The starting design is a 93-residue minibinder with no reliably predicted position on its target, a Rap1a immunity protein domain-containing protein from Betaproteobacteria.

Target sequence: MSKSSTGSRTSALVLVSALLVGQASAMSLRELQALEITEEQGENFASYYLVGVMEGALEAQLHAARNGAKAVICLKGRSLEPHMARHLFDAERQRNAGVYEADMPVSLVMTNALTQVYPC

Starting design: MARRGRKVSREEMKAFLAGLVEQELREYRRAKKRDPSLTDEEIAAKIAPDIVPILKGEGVPMPEIKELLKEVFEERGEDDLLEYIEEYLEELD

Here is the predicted structure of the unmutated complex.
């Protein structure tokens, strides 16, 4: 049995999912860079943001692991000092230069950095 | 796991490491002002774990990590810290 749909016209469909993006705590790479170059203390503000992102990623993994997710970041008893956030972020940007688009969230970069440097 | 991204020359890796080390030394200097009883051994025990995993994540083999660390610390006159860092690295072998 064969079916022919020669009379069917399919237009390009716009699937509206536009507004499921939360108003996000997530700053993009473009926004972080803009902060650094447009404000006198922008580098300091960016560094504080990176600390919060690092600590948030670690806490989110702990929460997920308590709920049964498999851990992918393993500090093995170590506590990361706040200044490590900049180290990890910069190293990941350098390691994967050209992979990260400007609209990508800073938290993606940090999570990848943590996973790469502190794997299980 | 295979690395991605462009190759990094030894000179670029050394410059990257120098930046990390300078940041660590600034942090350590501030910490020692707050707590003068901190010893070089204790400080090296903080610096090495901050730096070595990052270099391993860049794909640098341990012999080269040791060479780069030696060069960077010696250039900064930090021979005392380097001695303790080298002891830490030998324990990892």
């Amino acid at each position: 049995m064969s079916k022919s749909s020669t009379g069917s016209r399919t237009s390009a469909l716009v699937l509206v999912s536009a507004l499921l993006v939360g108003q996000a705590s997530a700053m993009s790479l473009r926004e972080l860079q803009a902060l650094e170059i447009t404000e006198e203390q922008g580098e300091n503000f960016a560094s504080y943001y990176l600390v919060g992102v690092m600590e948030g990623a670690l806490e989110a993994q702990l929460h997920a692991a308590r709920n049964g997710a498999k851990a992918v970041i393993c500090l093995k008893g170590r506590s990361l000092e706040p200044h490590m956030a900049r180290h990890l972020f910069d190293a990941e940007r350098q390691r994967n230069a050209g992979v990260y688009e400007a609209d990508m969230p800073v938290s993606l970069v940090m999570t990848n950095a943590l996973t790469q440097v502190y794997p299980c | 796991m295979a690395r991605r991204g462009r190759k990094v020359s030894r000179e670029e890796m050394k410059a990257f490491l120098a930046g990390l080390v300078e940041q660590e030394l600034r942090e350590y200097r501030r910490a020692k002002k707050r707590d003068p009883s901190l010893t070089d051994e204790e400080i090296a025990a903080k610096i090495a774990p901050d730096i070595v995993p990052i270099l391993k994540g860049e794909g640098v083999p341990m012999p080269e990590i040791k060479e780069l660390l030696k060069e960077v610390f010696e250039e900064r006159g930090e021979d005392d810290l380097l001695e303790y860092i080298e002891e830490y690295l030998e324990e990892l072998d």

All structures and binding outcomes here are computed, not measured. Each round compares one binder mutation with the incumbent, the best design so far.

## Round 1: p.Gln23Arg

The mutation p.Gln23Arg, in the binder's first helix, outperforms the starting design in silico and is kept. The binder now has a defined pose, with Arg23 lying against target His87 and forming a salt bridge with target Asp90. That charge pair probably helps settle it.

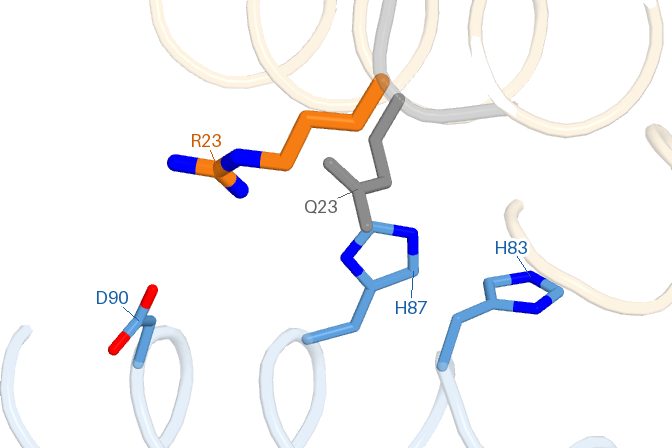
Close-up of p.Gln23Arg, with the old side chain gray, the new one orange, and target His83, His87 and Asp90 blue. Throughout, dashed lines are the polar contacts of just the one model drawn; only those that persist from model to model count as bonds in the text.

## Round 2: p.Phe16Met

Earlier in the same helix, p.Phe16Met underperforms in silico. The incumbent's Phe16 rests on target Ala91 and Gln94, whereas the methionine variant cannot be placed reliably. A flexible chain may be a poor substitute for a broad, rigid ring.

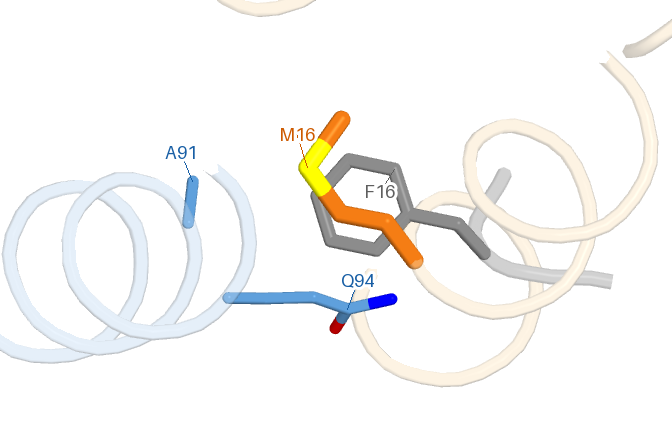
The p.Phe16Met site, with target Ala91 and Gln94.

## Round 3: p.Tyr28Leu

With p.Tyr28Leu, also in the first helix, the design underperforms in silico. Binder Tyr28 only grazes target Glu81 and His83, yet leucine leaves the pose uncertain. Such light contacts do not readily explain the loss.

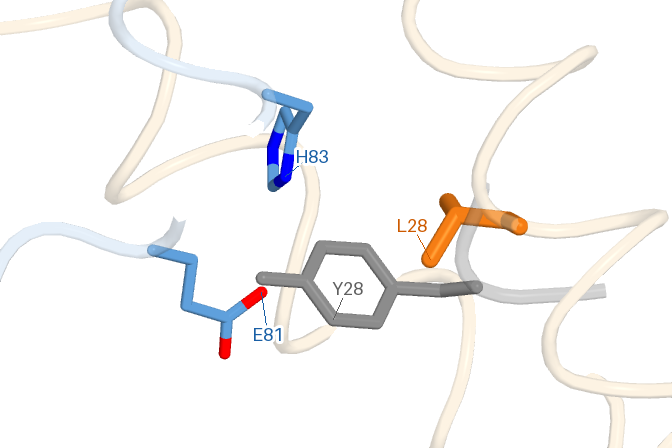
Target Glu81 and His83 shown with p.Tyr28Leu.

## Round 4: p.Arg23Lys

The p.Arg23Lys variant underperforms the incumbent in silico. Lysine keeps the positive charge but gives no dependable pose. Arginine's longer reach and flat guanidinium group may be what lets it meet target His87 and Asp90 together.

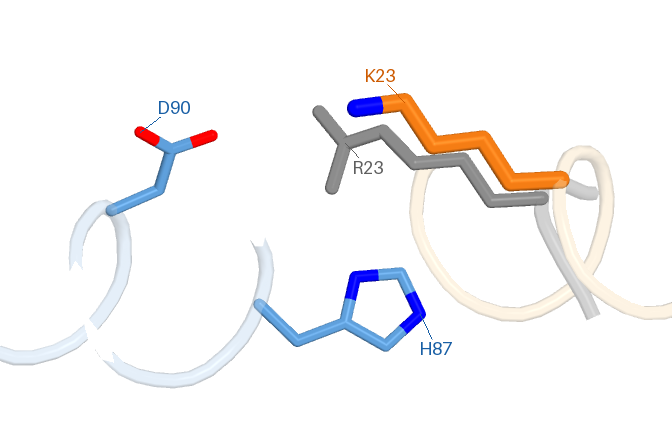
Close-up of p.Arg23Lys with target His87 and Asp90.

## Round 5: p.Tyr28Phe

In silico, p.Tyr28Phe underperforms. The ring remains and only the hydroxyl goes, but the binder loses its defined placement. This suggests a role for the hydroxyl, although tyrosine's faint contact with target Glu81 and His83 does not reveal what it is.

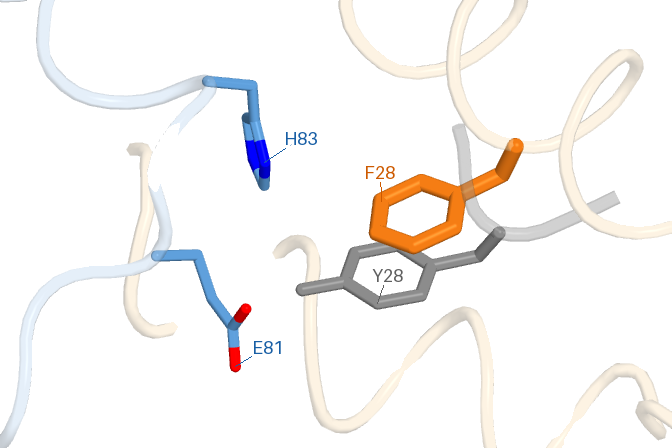
The p.Tyr28Phe site, with target Glu81 and His83.

## Round 6: p.Phe16Ser

The design carrying p.Phe16Ser underperforms in silico. Small, polar serine replaces the ring that covers target Ala91 and Gln94, and no clear pose emerges. Lost packing surface is the likely cause.

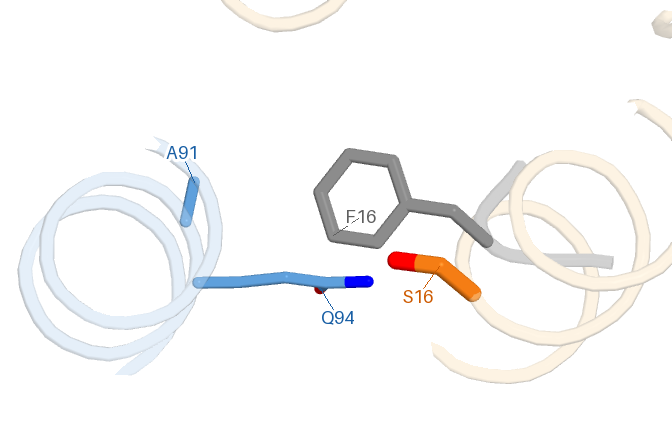
Target Ala91 and Gln94 shown with p.Phe16Ser.

## Round 7: p.Glu27Asp

In the first helix, p.Glu27Asp underperforms by a wide margin in silico. Binder Glu27 leans on target His83; with aspartate, the placement is unresolved. Removing a methylene plausibly takes away nonpolar contact, and aspartate is also less favorable in a helix.

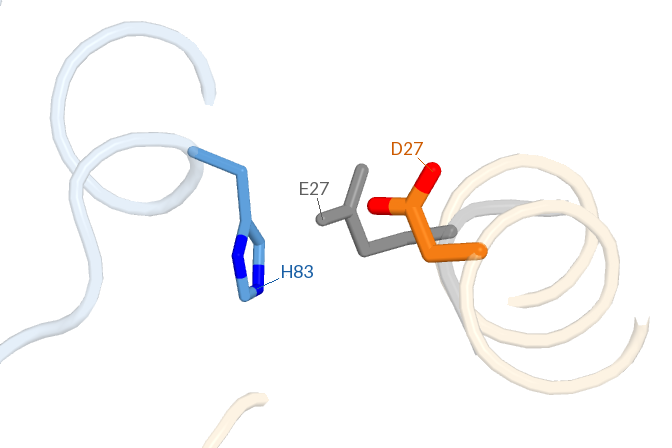
Close-up of p.Glu27Asp with target His83.

## Round 8: p.Glu27Val

At the same position, p.Glu27Val greatly outperforms in silico, giving a new incumbent. Valine sits against target His83, as glutamate does. Since the partner is unchanged and the shorter acid fares badly, the gain probably comes from offering the histidine ring an uncharged, hydrophobic surface.

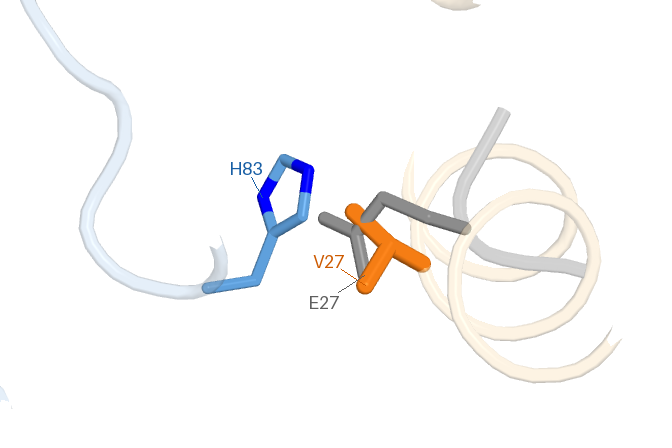
The p.Glu27Val site, with target His83.

## Round 9: p.Phe16Lys

Against this incumbent, p.Phe16Lys underperforms in silico. Binder Phe16 now contacts target Asp90 and Ala91, while lysine meets only target Gln94 and forms no salt bridge with the aspartate. As with methionine and serine, losing the aromatic face seems to be the cost.

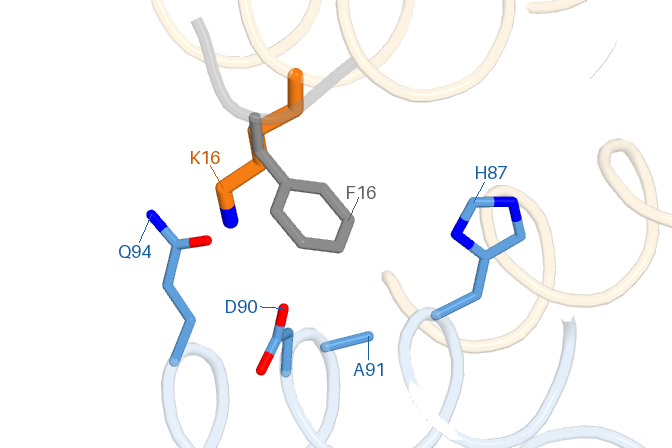
Target His87, Asp90, Ala91 and Gln94 shown with p.Phe16Lys.

## Round 10: p.Glu24Asp

The first-helix mutation p.Glu24Asp outperforms in silico and is carried forward. Both acids hydrogen-bond to target His83 and His87, so the partners alone do not explain the gain. Aspartate may hold the same bonds with better geometry or less flexibility to give up.

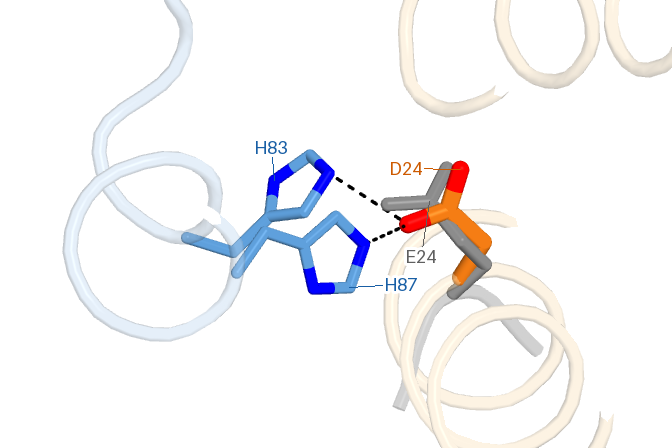
Close-up of p.Glu24Asp with target His83 and His87.

## Round 11: p.Asp50Phe

In the binder's second helix, p.Asp50Phe underperforms heavily in silico. Asp50 makes a salt bridge with target Arg78, hydrogen-bonds to target His83 and touches target Met84. The variant adopts a different pose, with phenylalanine against target Ala91, Arg95 and Val117. The acid's polar contacts apparently help orient the binder.

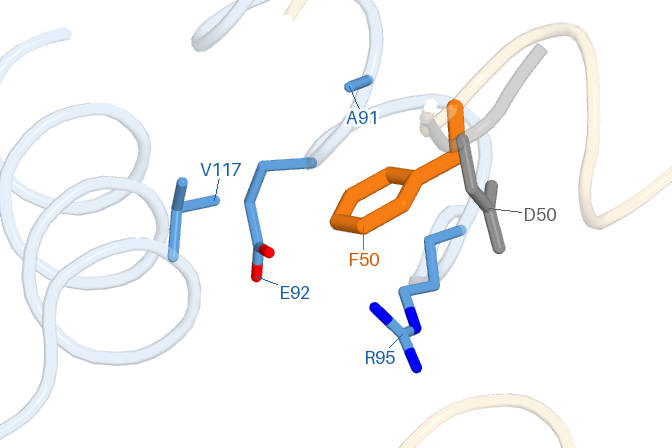
Close-up of p.Asp50Phe, the old binder laid onto the new pose, with target Ala91, Glu92, Arg95 and Val117.

## Round 12: p.Arg4Glu

The charge reversal p.Arg4Glu, in a loop near the binder's N terminus, roughly matches the incumbent in silico and is not kept. Neither side chain makes lasting contact with the target, which fits the unchanged result.

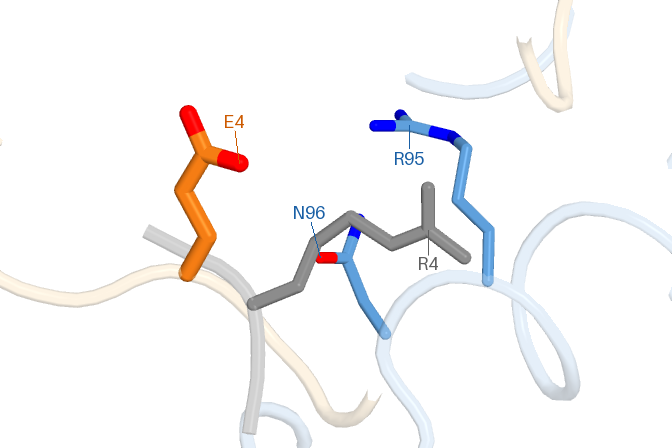
The p.Arg4Glu site, with target Arg95 and Asn96.

## Round 13: p.Asp24Phe

With p.Asp24Phe, the design underperforms severely in silico. Phenylalanine cannot reproduce aspartate's hydrogen bonds to target His83 and His87, and the binder has no settled position. The ring's bulk may add to the problem.

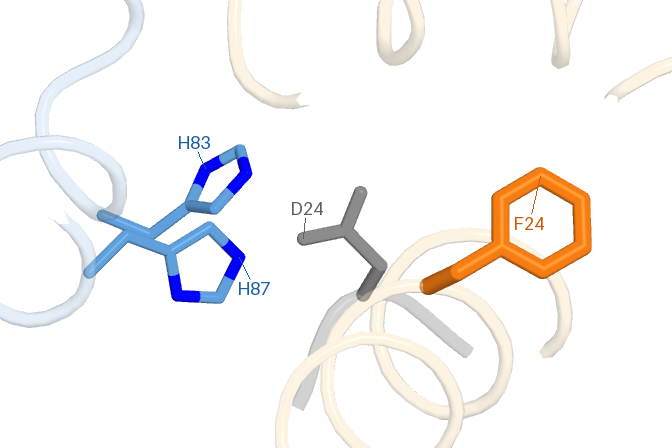
Close-up of p.Asp24Phe, the variant laid onto the earlier design's pose, with target His83 and His87.

## Round 14: p.Leu20Asn

In the first helix, p.Leu20Asn greatly underperforms in silico. Binder Leu20 presses against target His87, while the similarly sized but polar asparagine yields no trustworthy pose. This side of the histidine appears to favor a nonpolar neighbor.

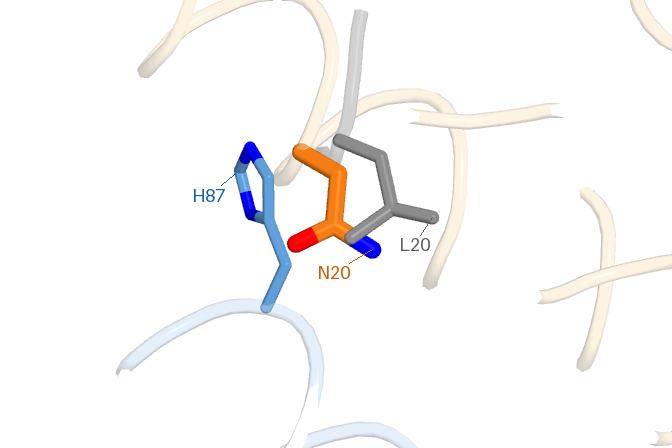
Target His87 shown with p.Leu20Asn.

## Round 15: p.Leu20Met

The p.Leu20Met variant outperforms in silico and becomes the incumbent. Methionine keeps the contact with target His87. Elsewhere, binder Val8 gains packing against target Gln94, and binder Ile54 against target Leu88, while binder Arg23 loses a hydrogen bond to target His87 and its salt bridge with target Asp90. The flexible hydrophobic chain may allow a closer fit that outweighs those polar losses.

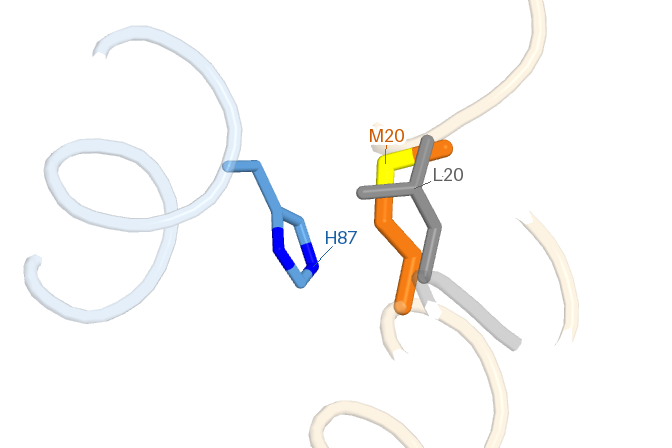
Close-up of p.Leu20Met with target His87.

## Round 16: p.Asp50Met

In silico, p.Asp50Met underperforms by a large margin. Methionine touches target Glu81, His83 and Met84 but lacks aspartate's hydrogen bond to that histidine. The pose shifts, and binder Arg23 no longer rests on target His87. As with phenylalanine, hydrophobic contact seems unable to replace the polar anchor.

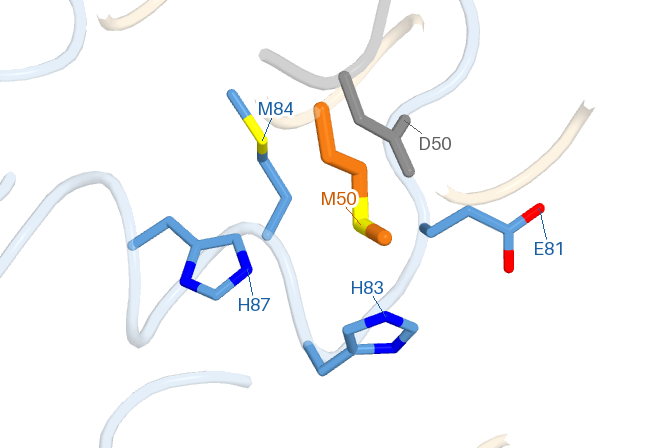
The p.Asp50Met site, with target Glu81, His83, Met84 and His87.

## Round 17: p.Asp24Ser

The mutation p.Asp24Ser strongly underperforms in silico. Serine retains a hydrogen bond to target His87 but loses the one to target His83. Bridging both histidines, as either acid does, is probably what matters here.

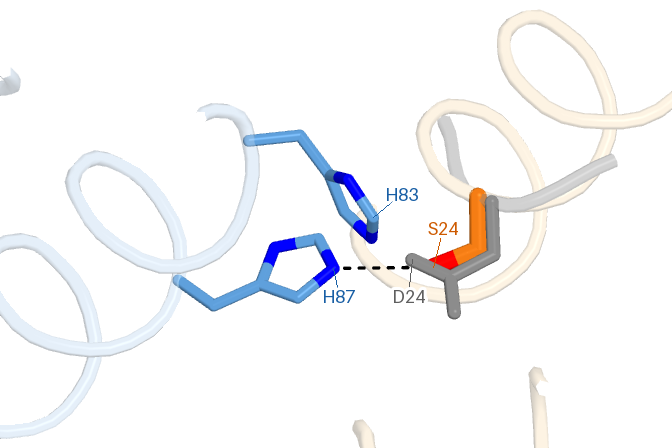
Target His83 and His87 shown with p.Asp24Ser.

## Round 18: p.Tyr28Phe

Applied to the current incumbent, p.Tyr28Phe underperforms sharply in silico. Either ring lies against target His83, and binder Asp50 even gains packing on that histidine. The hydroxyl again seems to matter, for reasons the contacts do not show.

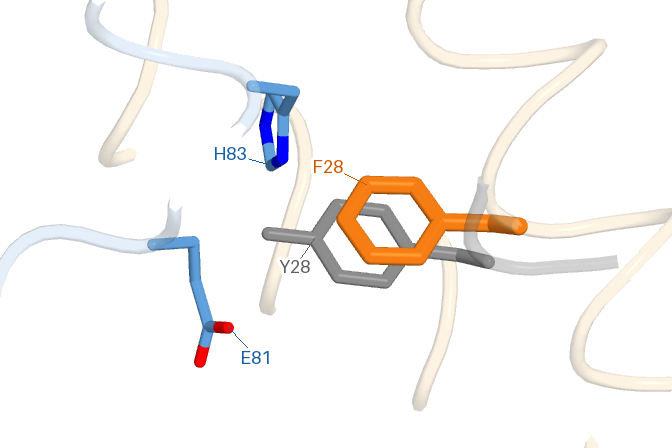
Close-up of p.Tyr28Phe with target Glu81 and His83.

## The final design

The best design carries p.Gln23Arg + p.Glu27Val + p.Glu24Asp + p.Leu20Met. It far outperforms the starting design in silico, and its interface is predicted with confidence.

Final sequence: MARRGRKVSREEMKAFLAGMVERDLRVYRRAKKRDPSLTDEEIAAKIAPDIVPILKGEGVPMPEIKELLKEVFEERGEDDLLEYIEEYLEELD

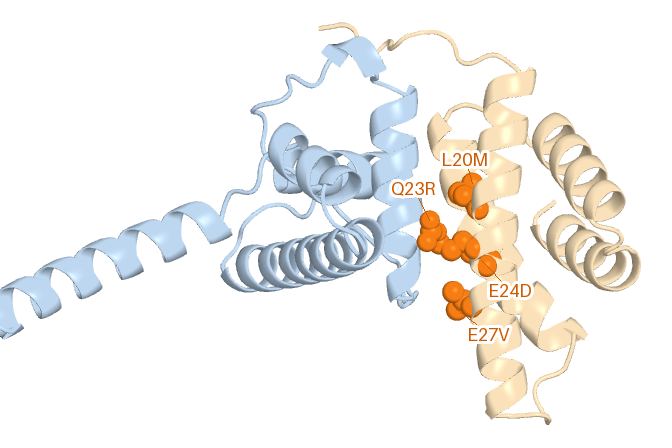
The whole final complex, with the target pale blue, the binder pale orange, and side chains that differ from the start as orange spheres.

## What this target wants

The predictions favor a binder that surrounds target His83 and His87, a helical turn apart, with both hydrogen bonds and nonpolar surface. On the binder, that means an acid at position 24 to bridge the histidines, preferably aspartate, and Asp50 as a further partner for target His83. Hydrophobic side chains do best beside them, with valine at 27 and methionine at 20.

Among the residues tried, the models also prefer binder Phe16, over target Asp90, Ala91 and Gln94, and binder Tyr28 with its hydroxyl. Arginine is favored at 23, although that comparison dates from when it had a salt bridge; it ends up against target His83, Arg86 and His87, close to a like charge. Binder Pro53, Ile54, Gly57 and Glu58 extend the modelled interface toward target Leu88, Arg95 and Gln116 through Tyr118, but remain untested.

For predicted binding, the changes most to avoid are a hydrophobic replacement for either aspartate, serine at 24, asparagine at 20, aspartate at 27 and loss of the hydroxyl at 28. Removing the ring at 16 is also consistently disfavored.